The target is a polyhydroxyalkanoic acid system protein from Gammaproteobacteria.

Target sequence: MSVIRLSRRHQMDQASQEAALERLAAHLGDALGASVAREAQTIQFDGRGFSGTVTLDDERVVGEVRLGLMMRPLKGVITREIEAGLDHYLAD

Starting nanobody sequence: QLQLVESGGGLVQAGGSMRLSCAASGSIIFHRIGWHRQAPGKQRELVAAIDYFGTYYDDSVKGRFTISRDNTKNTVYLQMNSLKVEDTAVYYCAREKNPNSNSYYWGQGTQVTVSS

Computed backbone of the complex, before any changes:
Amino acid sequence: MSVIRLSRRHQMDQASQEAALERLAAHLGDALGASVAREAQTIQFDGRGFSGTVTLDDERVVGEVRLGLMMRPLKGVITREIEAGLDHYLAD
Amino acid sequence: QLQLVESGGGLVQAGGSMRLSCAASGSIIFHRIGWHRQAPGKQRELVAAIDYFGTYYDDSVKGRFTISRDNTKNTVYLQMNSLKVEDTAVYYCAREKNPNSNSYYWGQGTQVTVSS
Repeated sequence: MSVIRLSRRHQMDQASQEAALERLAAHLGDALGASVAREAQTIQFDGRGFSGTVTLDDERVVGEVRLGLMMRPLKGVITREIEAGLDHYLAD
Repeated sequence: QLQLVESGGGLVQAGGSMRLSCAASGSIIFHRIGWHRQAPGKQRELVAAIDYFGTYYDDSVKGRFTISRDNTKNTVYLQMNSLKVEDTAVYYCAREKNPNSNSYYWGQGTQVTVSS
């Protein structure tokens, strides 16, 4: 039972937020080998041995990933992949 | 876009061995990668697969074929031993798009011909 929690502030307007969510969802699905679904401002993703969400509101993005026991050695890799996606697709 | 490139195919005598390689243009650590084959007039069938948790083999190749991967080279291998004429096919590397989907990114394929 291991959890990744990420939070970042942003200054995107509503249109930029919509574009960012769409692109981030596609990226995370491909990069993490995960099924992706979107509901409102939340991306839900389910990978092999982990699942999580990324929620984008007017002030910040919040990510949370729960890892199965066998995925603990990859916690750092998963964190880096999500951070890279945030850095790339949530630019000011 | 993810690219998968197979290599290592060719002609081999029955009883012989051959090793196929599948090089991916990006990381494969989180993904299930499989080798599929298609003989003339037949449907493409899964032969072996590998992910972080383990391997799968079709009964027709169990004990003869070994799938492995090298995450630092983003490459998956299929070691094929004790080859039979019925193993003749085009062998495709494939990456599953989503967990348990039947949707894949495909390589171009490499021909394996086993002569008697």

All structures and binding effects described here are computed estimates that await experimental confirmation.

## Variant 1: Phe30Ile+Ser101Thr

The binder edits Phe30Ile+Ser101Thr (numbered sequentially along the chain) are predicted to be tolerated but bring no gain, so the starting design remains the running best. In CDR1, Phe30 lies against a hydrophobic patch formed by target Leu32, Met71, Leu74, Val77 and Ile78. Isoleucine reaches only Leu32 and Leu74 but keeps the position nonpolar, which may be why it suffices. Binder position 101 has no stable contact with either side chain.

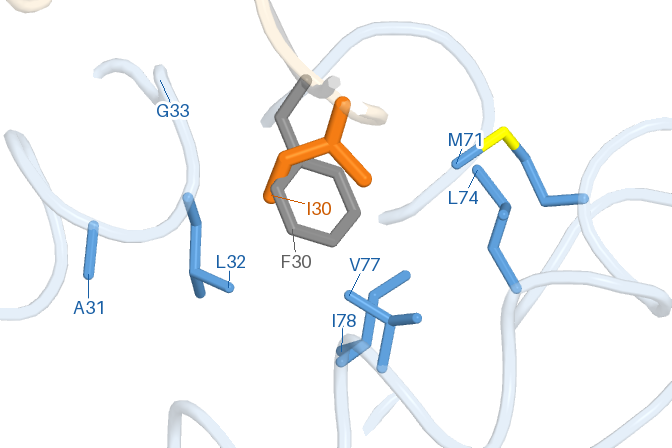
Phe30Ile, with the old side chain in gray, the new one in orange and target residues including Leu32, Met71 and Leu74 in blue. These views use one predicted model apiece and draw its polar contacts as dashes; the text goes by what most predictions agree on, which may be fewer bonds.

## Variant 2: Arg32Asp+Pro99Tyr

Arg32Asp+Pro99Tyr is predicted to be severely damaging. In the running best, binder Arg32 only grazes target Arg48, while Pro99 in CDR3 rests on target Ala34, Gly47 and Arg48. The variant cannot be placed reliably on the target. A bulky tyrosine may fit poorly where the compact proline sits, but the charge reversal could also be responsible.

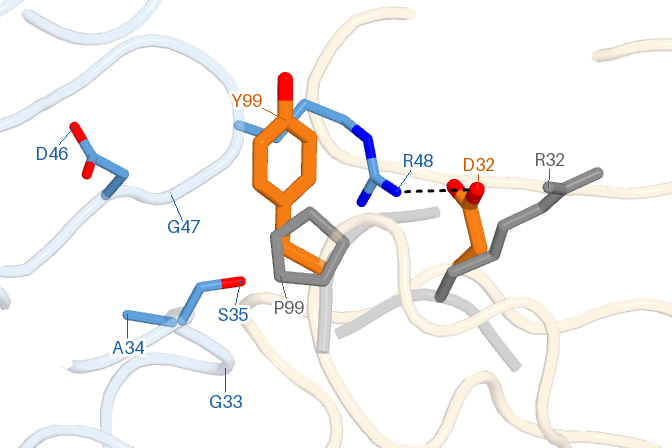
Arg32Asp+Pro99Tyr beside target Ala34, Asp46, Gly47 and Arg48.

## Variant 3: Phe30Arg+Pro99Ala

With Phe30Arg+Pro99Ala, the nanobody is expected to be a much weaker binder. No dependable binding mode emerges. Arginine would bring a charge into the nonpolar patch around target Leu32 and Ile78, and alanine removes the proline ring that meets target Gly47 and Arg48. Their effects cannot be separated here.

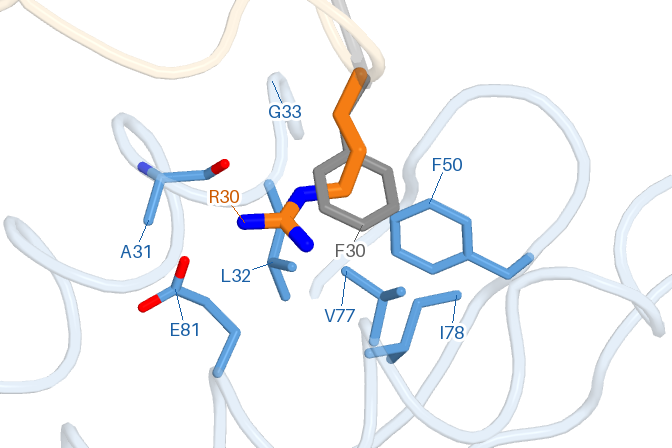
Phe30Arg near target Leu32, Phe50, Val77 and Ile78, with the variant superimposed on the earlier design's pose.

## Variant 4: Phe53Leu

Phe53Leu is inferior to the running best by the score. The CDR2 phenylalanine spans target Arg48, Met70 and Met71, whereas leucine retains only Met70. Binder Arg32 also ends up near the like charge of target Arg48. A broad, flat ring appears to cover this surface better than a branched aliphatic group.

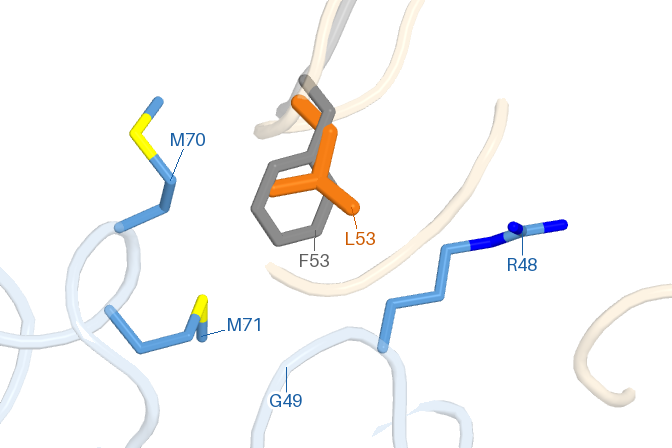
Phe53Leu with target Arg48, Gly49, Met70 and Met71.

## Variant 5: Phe30Tyr+Pro99Ser

Phe30Tyr+Pro99Ser is predicted to destabilize the complex greatly. The modelled placement is too uncertain for new contacts to be assigned. Tyrosine adds a hydroxyl at the target's hydrophobic patch, and serine may loosen the loop that lies against target Gly47 and Arg48. Either edit could contribute.

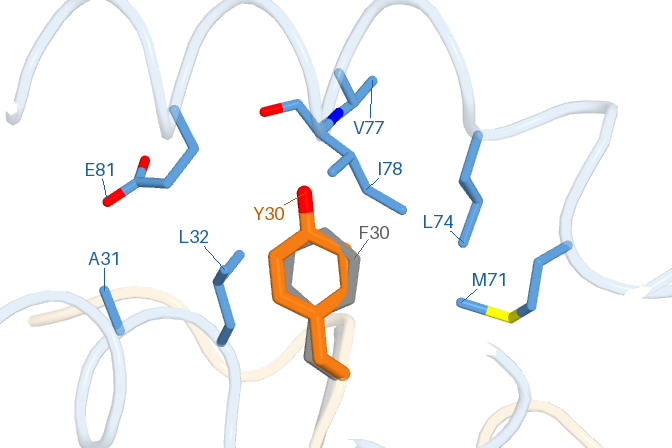
Phe30Tyr among target Leu32, Met71, Leu74, Val77 and Ile78.

## Variant 6: Phe53Tyr

Phe53Tyr is expected to give a weaker binder. The ring still lies on target Met70 and Met71 but loses its packing against target Arg48, whose positive charge is again close to binder Arg32. Aromatic character alone seems insufficient, perhaps because the hydroxyl changes how the ring is seated.

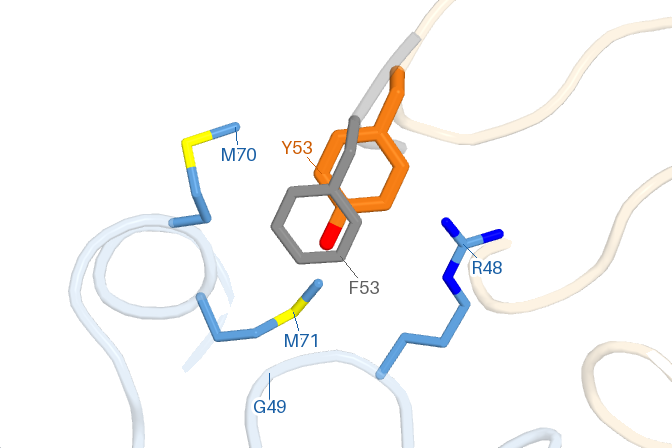
Phe53Tyr next to target Arg48, Gly49, Met70 and Met71.

## Variant 7: Phe53Asp

The edit Phe53Asp is predicted to be highly damaging. Although aspartate could in principle pair with target Arg48, the prediction yields no trustworthy complex. A short, charged side chain is probably a poor replacement for a ring that also covers target Met70 and Met71.

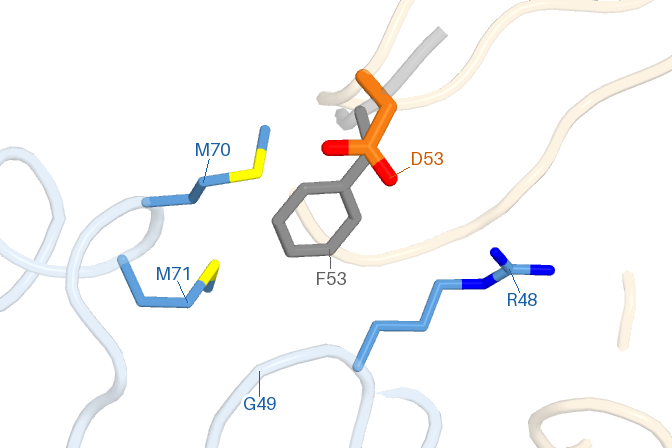
Phe53Asp with target Arg48, Gly49, Met70 and Met71.

## Variant 8: Phe30Tyr

On its own, Phe30Tyr is far inferior by the score. Tyrosine keeps target Leu32, Val77 and Ile78 and forms a hydrogen bond to the Val77 backbone, but it gives up Met71 and Leu74. Binder His31 also stops resting on target Gly33. The new bond may not repay the cost of burying a hydroxyl in nonpolar surroundings. This edit alone could account for variant 5, leaving the effect of Pro99Ser unknown.

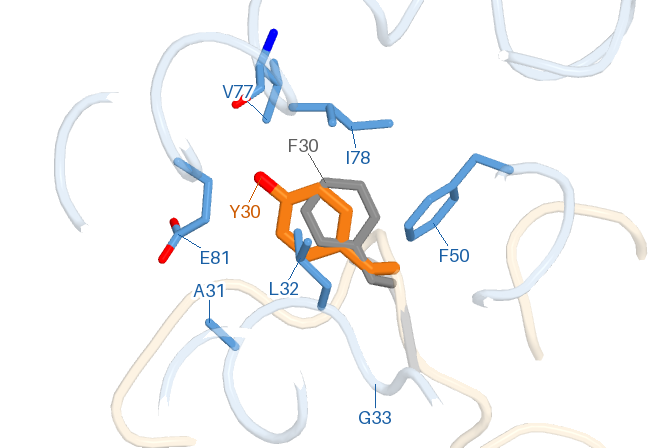
Phe30Tyr with target Leu32, Phe50, Val77, Ile78 and Glu81.

## Variant 9: Asp51Leu

Asp51Leu is predicted to destabilize the complex severely. Binder Asp51 in CDR2 makes only marginal contact with target Arg48, and the leucine variant has no reliable docked arrangement. The contacts do not explain so large a loss, though the aspartate might support the loop's shape or offset nearby positive charge.

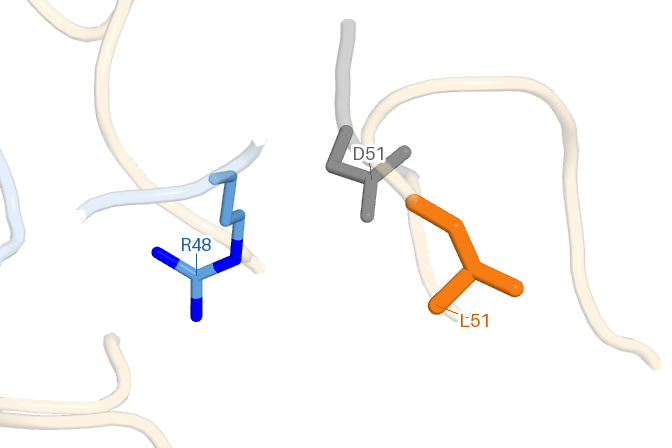
Asp51Leu and target Arg48, with the variant overlaid on the earlier design's pose.

## Variant 10: Phe53Val

A nanobody carrying Phe53Val is expected to be a far weaker binder. Its position on the target is unresolved. Valine is hydrophobic, but it is short and branched near the backbone, so it probably cannot bridge target Arg48, Met70 and Met71. This agrees with the milder loss for the longer leucine.

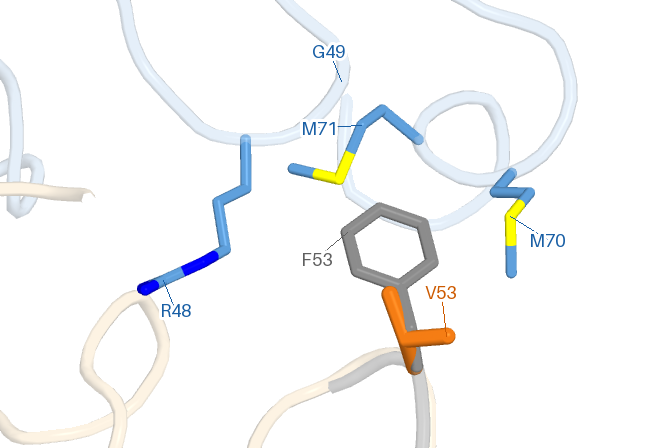
Phe53Val beside target Arg48, Gly49, Met70 and Met71.

## Variant 11: Arg95Leu+Asn98Tyr

Arg95Leu+Asn98Tyr is predicted to be advantageous, and this variant becomes the running best, with both CDR3 edits carried forward. Binder Arg95 forms a salt bridge with target Asp30, whereas Leu95 has no persistent partner. Binder Asn98 touches target Ser35, and Tyr98 extends that contact to Ala34.

Elsewhere, binder Phe30 gains target Phe50 and binder Arg32 settles against target Arg48. Binder Tyr52 loses its hydrogen bond to the target Met70 backbone, and Pro99 leaves target Ala34. The added packing may outweigh these losses, but neither edit can be credited alone.

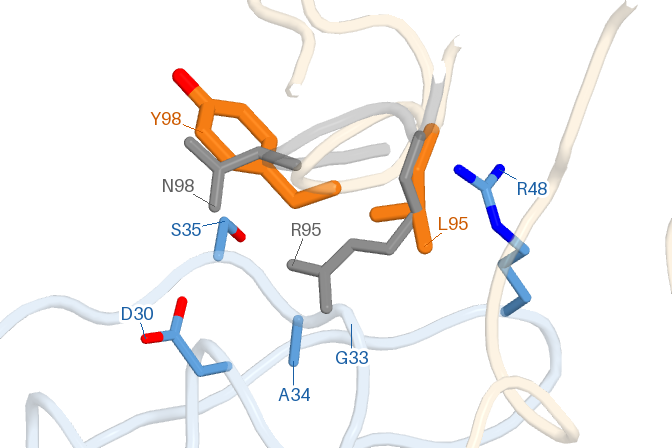
Arg95Leu+Asn98Tyr with target Asp30, Ala34, Ser35 and Arg48.

## Variant 12: Ile29Ala+Tyr105Met

Against the new running best, Ile29Ala+Tyr105Met is markedly inferior by the score. Binder Ile29 leans on target Leu74, which alanine scarcely reaches. Binder Tyr105 forms a hydrogen bond to target Asp30, and methionine, lacking a hydroxyl, makes no lasting contact. The bond from binder Tyr52 to the target Met70 backbone returns but evidently does not compensate. Which edit costs more is unknown.

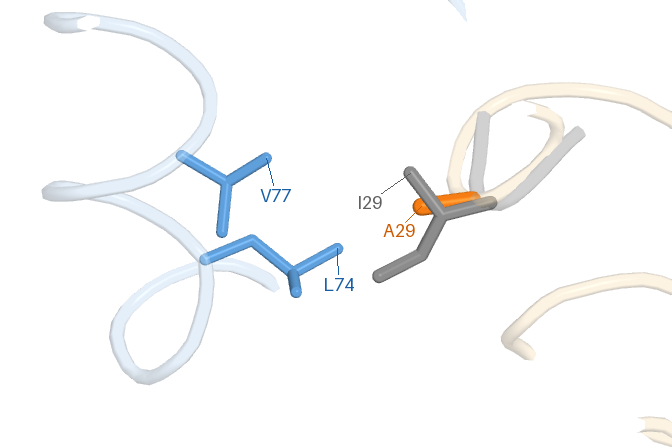
Ile29Ala near target Leu74 and Val77.

## Variant 13: Arg32Glu

Arg32Glu is predicted to be strongly damaging. Binder Arg32 lies against target Arg48 despite their like charges, and glutamate finds no stable contact in its place. The salt bridge from binder Glu96 to target Arg48 also disappears, along with the His31 hydrogen bond to target Gly33 and the Phe53 contact with target Met71. The long arginine may help organize this region in a way that an opposite charge cannot replace.

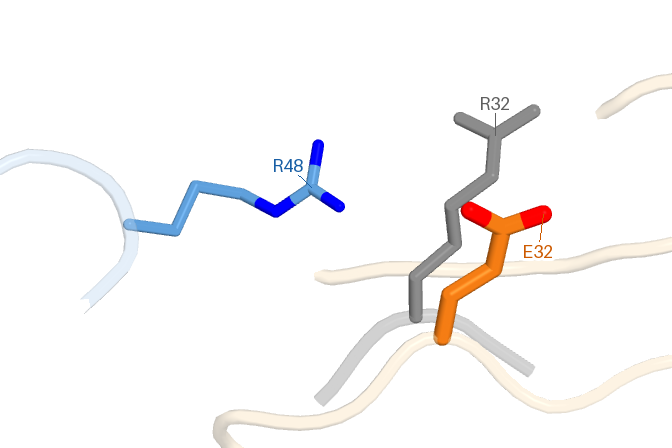
Arg32Glu beside target Arg48.

## Variant 14: Phe30Leu

Phe30Leu is predicted to stabilize the complex and joins the running best. Leucine keeps target Leu32, Val77 and Ile78 while releasing Phe50, Met71 and Leu74. The backbones of binder Leu30 and Glu96 now both form hydrogen bonds to target Arg48. A smaller nonpolar side chain may let the loops close around that arginine while still occupying the patch. Isoleucine, tried in the starting design, retains neither Val77 nor Ile78, so shape probably matters too.

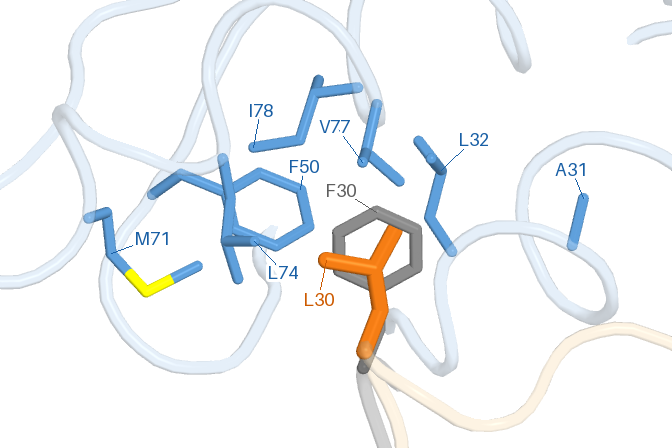
Phe30Leu among target Leu32, Phe50, Met71, Leu74, Val77 and Ile78.

## Variant 15: His31Asn

The His31Asn variant is expected to be a weaker binder than the running best. Histidine rests on target Gly33 and forms hydrogen bonds to the backbones of target Asp30 and Gly33, whereas asparagine only brushes Gly33 and Arg48. The backbone bonds from binder Leu30 and Glu96 to target Arg48 are lost as well, although binder Asp51 gains a salt bridge to it. The imidazole ring plausibly holds CDR1 in register.

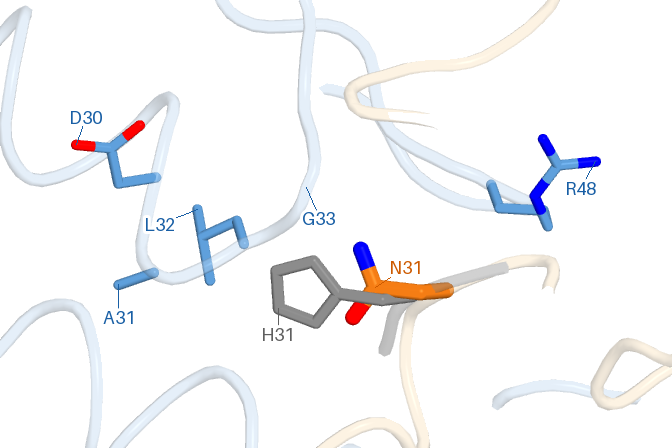
His31Asn with target Asp30, Gly33 and Arg48.

## Variant 16: Ser27His

Ser27His is predicted to be tolerated, with no clear benefit, and is not retained. Serine in CDR1 hardly reaches target Glu81, while histidine forms a hydrogen bond to it. Such a bond may add little at the edge of an interface, where water competes for both partners.

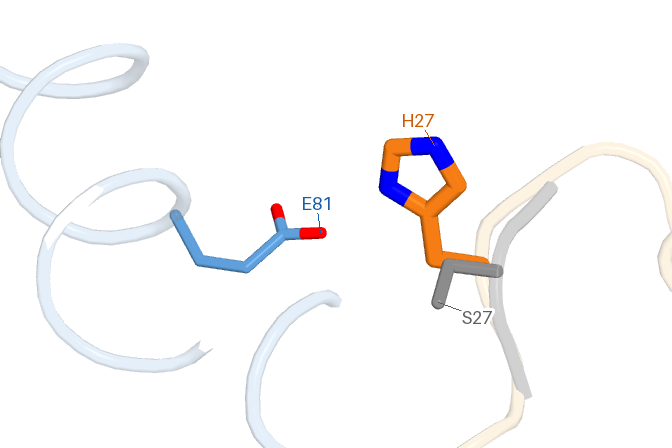
Ser27His next to target Glu81.

## The final design and what the target favors

The overall best design carries Phe30Leu+Arg95Leu+Asn98Tyr. It is far superior to the starting design by the score, and its interface is predicted with confidence.

Final sequence: QLQLVESGGGLVQAGGSMRLSCAASGSIILHRIGWHRQAPGKQRELVAAIDYFGTYYDDSVKGRFTISRDNTKNTVYLQMNSLKVEDTAVYYCALEKYPNSNSYYWGQGTQVTVSS

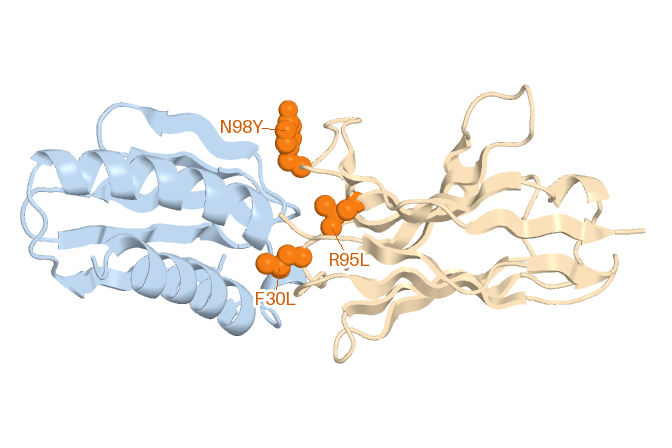
The whole final complex, with the target in pale blue, the binder in pale orange and the side chains that differ from the start as orange spheres.

The predictions favor a binder that covers the target's hydrophobic helical surface and surrounds target Arg48. Binder position 30 needs a nonpolar side chain against target Leu32, Val77 and Ile78, with leucine the best of those tried. Position 53 prefers phenylalanine across target Arg48, Met70 and Met71, while binder Ile29 and Tyr52 cover target Leu74.

On the polar side, the predictions favor binder His31 for its bonds to the target backbone, Arg32 against target Arg48, and Asp51 nearby. Binder Glu96 supplies a salt bridge to that arginine but is never varied. Leu95 with Tyr98 is favored as a pair, and the support for keeping binder Ile29, Pro99 and Tyr105 likewise comes only from combined edits.

The predictions argue against a hydroxyl or, probably, a charge at binder position 30, a smaller or more polar residue at 53, and an acid at 32. They also give no assurance that an added hydrogen bond or complementary charge will help, particularly when it comes at the expense of existing packing.